Mutating an antibody Fv against an anti-sigma F factor antagonist

The target was the anti-sigma F factor antagonist from Bacillales: MALQSYFVQMDDVLIIRLDGELDHHATKELKRRWQEAIEREDIQHIVLNLEHLTFMDSSGIGIILGRYKEIEAKNGEIVICAVHPSVERLLTMAGIFKIIRKEASEETALLCLGGV

The starting Fv, numbered sequentially along each chain, was: VH: QVQLVQSGAEVKKPGASVKVSCKASGYTSKKDVLHWVRQAPGQGLEWMGYIYPFDGYTKYAQNFQDRVTMTRDTSISTAYMELSRLRSDDTAVYYCARTYIIRGILALEYWGQGTTVTVSS VL: DIVMSQSPSSLSASVGDRVTITCKSSQSLLTSDGKRNYLAWYQQKPGKSPKLLIYWADKLQSGVPDRFSGSGSGTDFTLTISSLQPEDFATYYCQQFYDGYTFGQGTKLEIK

In silico complex, binder last:
Amino acid sequence: MALQSYFVQMDDVLIIRLDGELDHHATKELKRRWQEAIEREDIQHIVLNLEHLTFMDSSGIGIILGRYKEIEAKNGEIVICAVHPSVERLLTMAGIFKIIRKEASEETALLCLGGV
Amino acid sequence: QVQLVQSGAEVKKPGASVKVSCKASGYTSKKDVLHWVRQAPGQGLEWMGYIYPFDGYTKYAQNFQDRVTMTRDTSISTAYMELSRLRSDDTAVYYCARTYIIRGILALEYWGQGTTVTVSS
Amino acid sequence: DIVMSQSPSSLSASVGDRVTITCKSSQSLLTSDGKRNYLAWYQQKPGKSPKLLIYWADKLQSGVPDRFSGSGSGTDFTLTISSLQPEDFATYYCQQFYDGYTFGQGTKLEIK
């Protein structure tokens, strides 16, 4: 059990909390669950909470980029929060934070999606 | 409008645990967050952590991570903060406070009346 | 953890005075889009719970008199009381909610 994922909906925001390690072994099931959730008409935005994610490799980049494009297509936004330094370095090197907003915590990520 | 009513004062010995309750009047929202903040006599405010009553998700201040447990019972609109391995410097007034996650301002808008916990030999 | 430092620790002032209290954070509280600072100000009177005055550094909470205002950005913030009233005797706290929820040590305001 290298990765656990928890999906929680609040209004039109889907909160995805990852716990453990996101590597090539974990990406297929995570991608499936995430895509199924986004297809719901009442989901507009994503908060990806990485507080308990201890490792990510390049396969995780593709999952995030694919979901970014899917949520952008429905005029939504994805926000990544609570990123540990090693995962932050990977995401930064991949240019993720040039297109996806980073917040320090889940609550500030939810606040910035709530409008004003 | 939410009112927060806390349990009464407690006197404990070092090494014991204390469990303070915070009951919200009215309906709870999926978007509510209950915070715990303490204040030692003559001292400032110290944030301890929060809980989402909806799903039980918690975040604790680093200083309390290994001693604090926050829980809730949604059937009675009540949140709990338990602090274990009490020391004399845990003597304080313990407040619960509320904000919203979505549509909220994240600042602590509503506060309980406080619960005095005294830890003495 | 983000450390919040207030200045001064205490001050005395007369009714009608303009009072300023400063708060400095160990890290920037400005959002990545540059639009908002995650800082609040609270007033606490002896024996009472804190009361929210200002949120997002410069937004006045409903029911708070407009003699109170907040300013600043990034790491440096100020609470101003433009014309001090007798009921403003209290301790004032800043608080960040950028990452966690840490408070400054407080500023005790005494009215002469």

All structures and changes in binding were predicted by computer, and none was measured experimentally.

The first candidate was heavy-chain K31Y+L34M. K31 had formed a salt bridge with target D11, while L34 had no stable contact. The variant was predicted to associate far less readily than the starting Fv, which remained the working design. It could not be placed reliably on the target, so the cause was unclear.

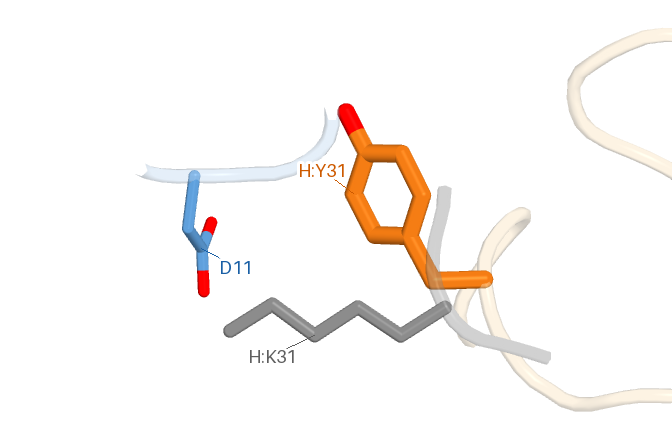
Heavy-chain K31Y overlaid on the earlier pose near target D11, with the old side chain gray, the new one orange and the target blue. Each close-up shows one of several predicted models, with close polar atoms joined by dashes; only those that persist from model to model count as bonds in the text.

Heavy-chain Y52D+Y57E replaced two tyrosines. Y52 had rested against target M10 and hydrogen-bonded to E106; Y57 had lain against target R17 and hydrogen-bonded to N49 and E51. Predicted binding fell far below that of the working design, and the pair was dropped. No dependable pose emerged, but the new carboxylates may have been repelled by target E51 and E106.

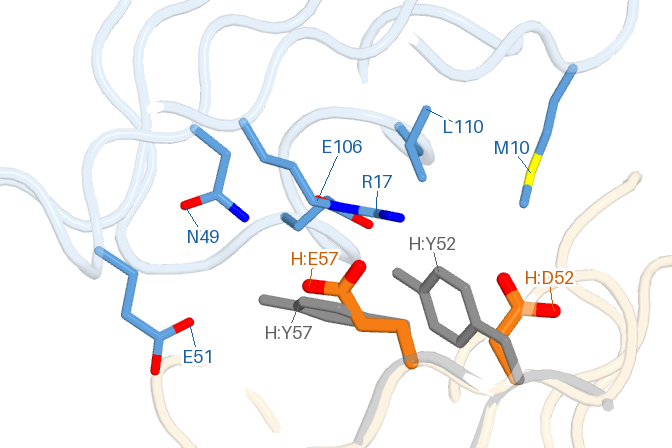
Heavy-chain Y52D+Y57E overlaid on the earlier pose near target M10, R17, N49, E51 and E106.

Heavy-chain K31Y+I102Y changed the lysine paired with target D11 and an isoleucine touching target M10 and L110. The binder outperformed the working design in the prediction and replaced it. Y31 packed against target M10 and D11, hydrogen-bonding to the D11 side chain and backbone. Y102 met target D11 and V13 and hydrogen-bonded to D12. Tyrosine plausibly suited this mix of hydrophobic and acidic residues by offering both a ring and a hydroxyl. Neither mutation was isolated, though the result cast suspicion on L34M in the first candidate.

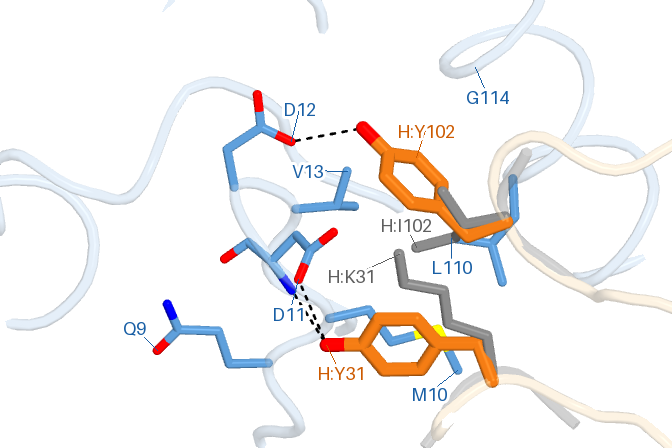
Heavy-chain K31Y+I102Y with target M10, D11, D12, V13 and L110.

Light-chain Y98T+Y101R altered residues that had contacted target A104 and E107, respectively. Here the mutations raised predicted binding, and both were kept. The T98 backbone hydrogen-bonded to target S105, and R101 formed a salt bridge with target E107. Heavy-chain Y50 lost its hydrogen bond to that glutamate, while heavy-chain K59 gained a salt bridge with target E51. Better charge pairing was a likely contributor.

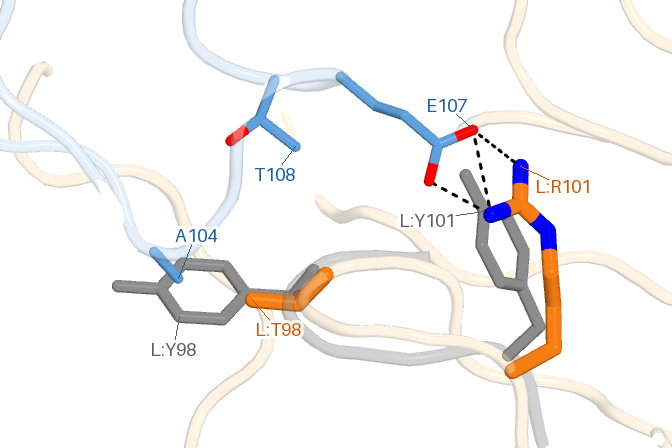
Light-chain Y98T+Y101R with target A104, E107 and T108.

Heavy-chain Y31L+Y102T exchanged the tyrosines that together covered target M10 through V13, L110 and G114. Modelling suggested far poorer binding, so the tyrosines stayed. L31 touched only target M10, and T102 made no lasting contact. The smaller side chains apparently could not replace the rings' packing or their hydrogen bonds to target D11 and D12.

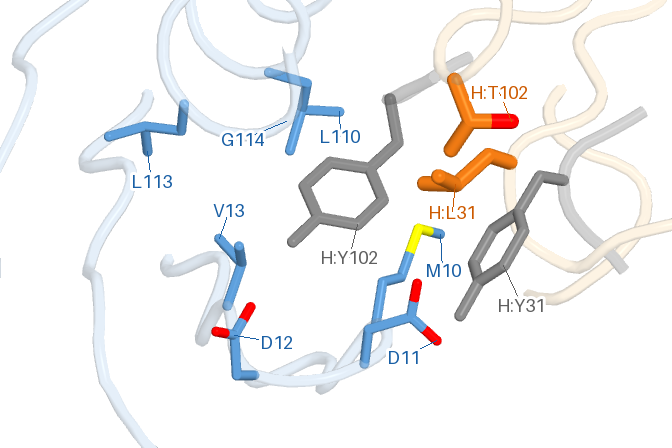
Heavy-chain Y31L+Y102T with target M10, D11, D12, V13, L110 and G114.

The next candidate joined heavy-chain Y57N with light-chain F97Q. Y57 had engaged target R17, N49 and E51, whereas F97 only grazed target T108. The pair strongly disfavored predicted binding and was set aside. N57 still touched target R17 but made neither hydrogen bond, probably because it was too short. Q97 remained marginal, although an effect on loop support could not be excluded.

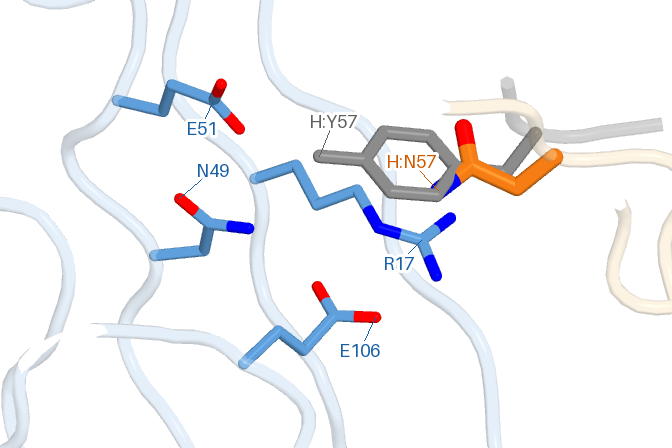
Heavy-chain Y57N with target R17, N49, E51 and E106.

Heavy-chain F54Y+Y57E+G104A+L106R spanned two loops. F54 had packed against target V8 and M10, and Y57 against target R17. G104 had brushed target L111 and V116, and L106 had sat on target E107, T108 and L111. The variant was predicted to associate far less readily and was discarded. Without a trustworthy pose, one could only suspect the new charges, a glutamate near target E51 and an arginine near hydrophobic target L111.

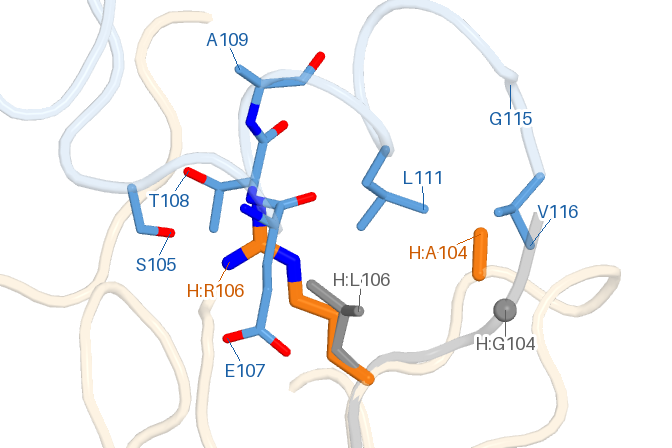
Heavy-chain G104A+L106R overlaid on the earlier pose near target E107, T108, L111 and V116.

Heavy-chain F54L+D55S changed the ring on target V8 and M10 and the aspartate paired with target R17. Its computed binding fell far short of the working design, which was retained. The pose was uncertain, but serine could not supply a salt bridge, and leucine may have covered the hydrophobic patch less well.

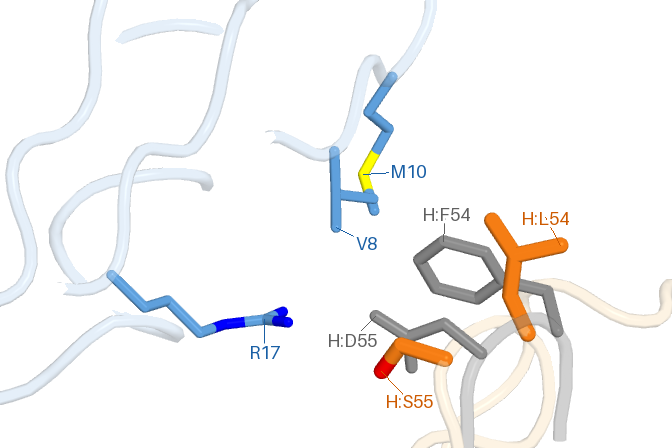
Heavy-chain F54L+D55S overlaid on the earlier pose near target V8, M10 and R17.

Heavy-chain V33A shortened a residue with no persistent target contact. The binder was predicted to outperform the working design and took its place. A33 made no contact either, and a few interactions elsewhere disappeared, including the bridge from heavy-chain K59 to target E51. The contacts did not explain the gain.

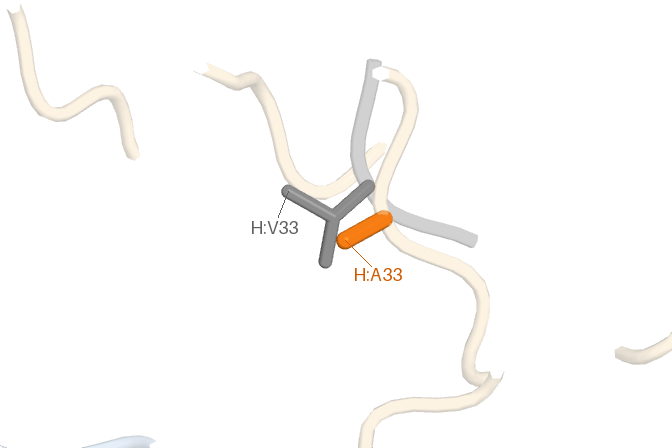
Heavy-chain V33A, with no target residue near enough to draw.

Heavy-chain I101M was paired with light-chain D99T. I101 had rested on target M10, and D99 had skimmed target A104 and S105. The mutations lowered predicted binding and were not kept. M101 lay against target L110 instead, and T99 against target A104. Heavy-chain Y52 and Y102 lost their hydrogen bonds to target E106 and D12, suggesting an unfavorable shift in the fit.

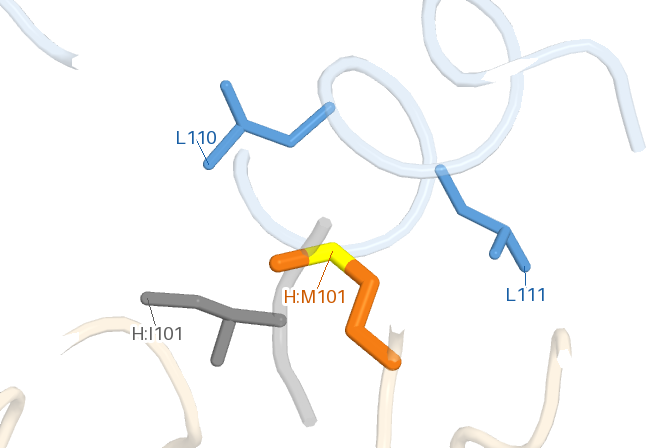
Heavy-chain I101M near target L110 and L111, with the old binder overlaid on the new pose.

Light-chain F97Y added a hydroxyl to the ring that grazed target T108. The calculation suggested poorer binding, and the working design stood. Y97 still hardly reached the target. Two polar contacts appeared elsewhere, but packing was lost between heavy-chain Y31 and target D11 and between light-chain Y38 and target L111, so the cost was probably indirect.

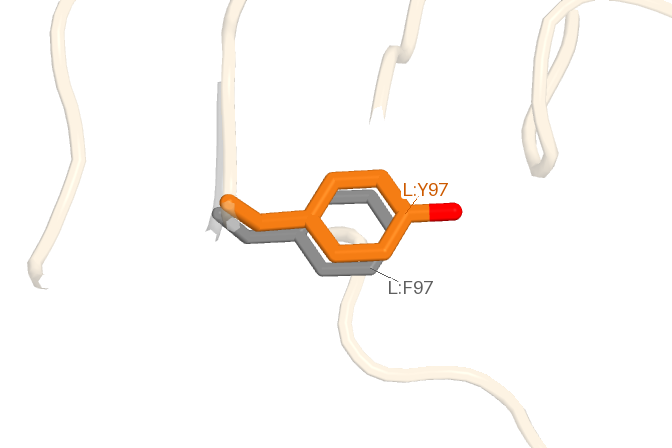
Light-chain F97Y, with no target residue near enough to draw.

Heavy-chain Y52F+Y102I changed the hydrogen-bond partners of target E106 and D12; Y102 had also touched target M10, V13, L113 and G114. The pair strongly disfavored modelled binding and was dropped. F52 packed against target M10, while I102 had no stable contact. Losing both hydroxyls and the broad reach of Y102 was the likely cost.

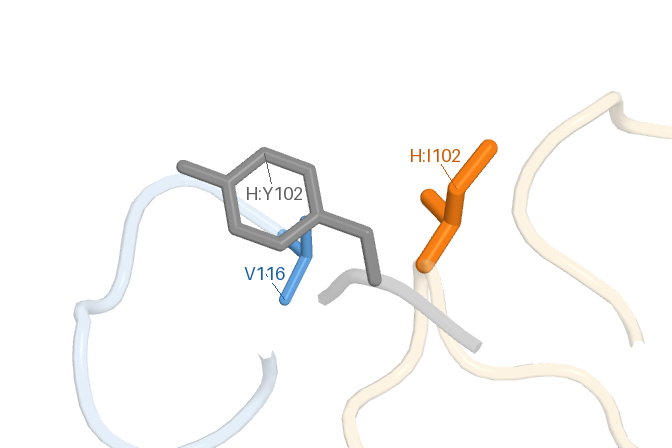
Heavy-chain Y102I near target V116, with the old binder overlaid on the new pose.

Heavy-chain P53A+T99S+I101L was combined with light-chain F97Y. P53 and T99 had made no steady contact, I101 had touched target M10, and F97 had grazed target T108. The variant was predicted to associate more readily and became the working design. L101 stayed on target M10, S99 brushed target E107, A53 made no contact, and Y97 remained peripheral. Heavy-chain Y52 gained packing against target E106, and heavy-chain K59 again paired with target E51, though light-chain D33 lost its bridge to target R101. Since F97Y alone had fared worse, the heavy-chain mutations presumably helped, perhaps by adjusting the loops.

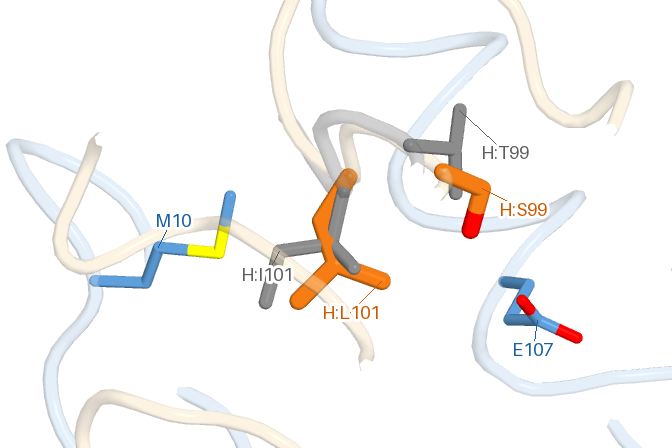
Heavy-chain T99S+I101L with target M10 and E107.

Light-chain R101Y restored the original tyrosine in place of the arginine paired with target E107. Its predicted binding underperformed the working design, so arginine stayed. Y101 packed against target E107 without a salt bridge, and the bridge from heavy-chain K59 to target E51 also vanished. This single mutation supported a preference for positive charge opposite target E107.

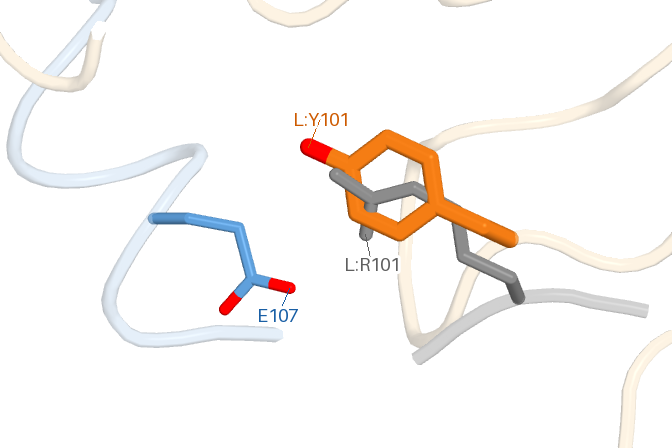
Light-chain R101Y with target E107.

The best design carried heavy-chain K31Y+V33A+P53A+T99S+I101L+I102Y and light-chain F97Y+Y98T+Y101R. It was predicted to bind far better than the starting Fv, with moderate confidence in the modelled interface.

Its sequence was: VH: QVQLVQSGAEVKKPGASVKVSCKASGYTSKYDALHWVRQAPGQGLEWMGYIYAFDGYTKYAQNFQDRVTMTRDTSISTAYMELSRLRSDDTAVYYCARSYLYRGILALEYWGQGTTVTVSS VL: DIVMSQSPSSLSASVGDRVTITCKSSQSLLTSDGKRNYLAWYQQKPGKSPKLLIYWADKLQSGVPDRFSGSGSGTDFTLTISSLQPEDFATYYCQQYTDGRTFGQGTKLEIK

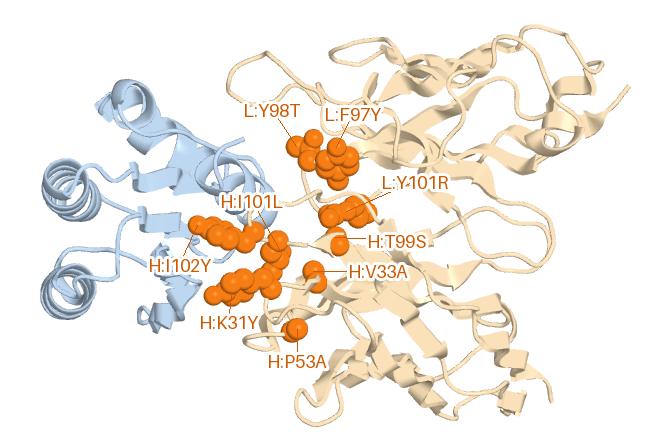
The final complex, with the target pale blue, the binder pale orange and side chains that differ from the start as orange spheres.

Overall, the predictions favored tyrosines at heavy-chain 31 and 102, packing around target M10 and V13 and hydrogen-bonding to its D11–D12 loop, and arginine at light-chain 101 opposite target E107. They favored keeping heavy-chain Y52 and Y57 for hydrogen bonds to target E106, N49 and E51, and heavy-chain D55 for its charge pairing with target R17. Hydrophobic heavy-chain F54, L101 and L106 covered target V8, M10 and L111. Most of these preferences were inferred from combined mutations. The predictions argued against acidic replacements at heavy-chain 52 and 57, and against trading the hydrogen-bonding heavy-chain tyrosines for smaller side chains.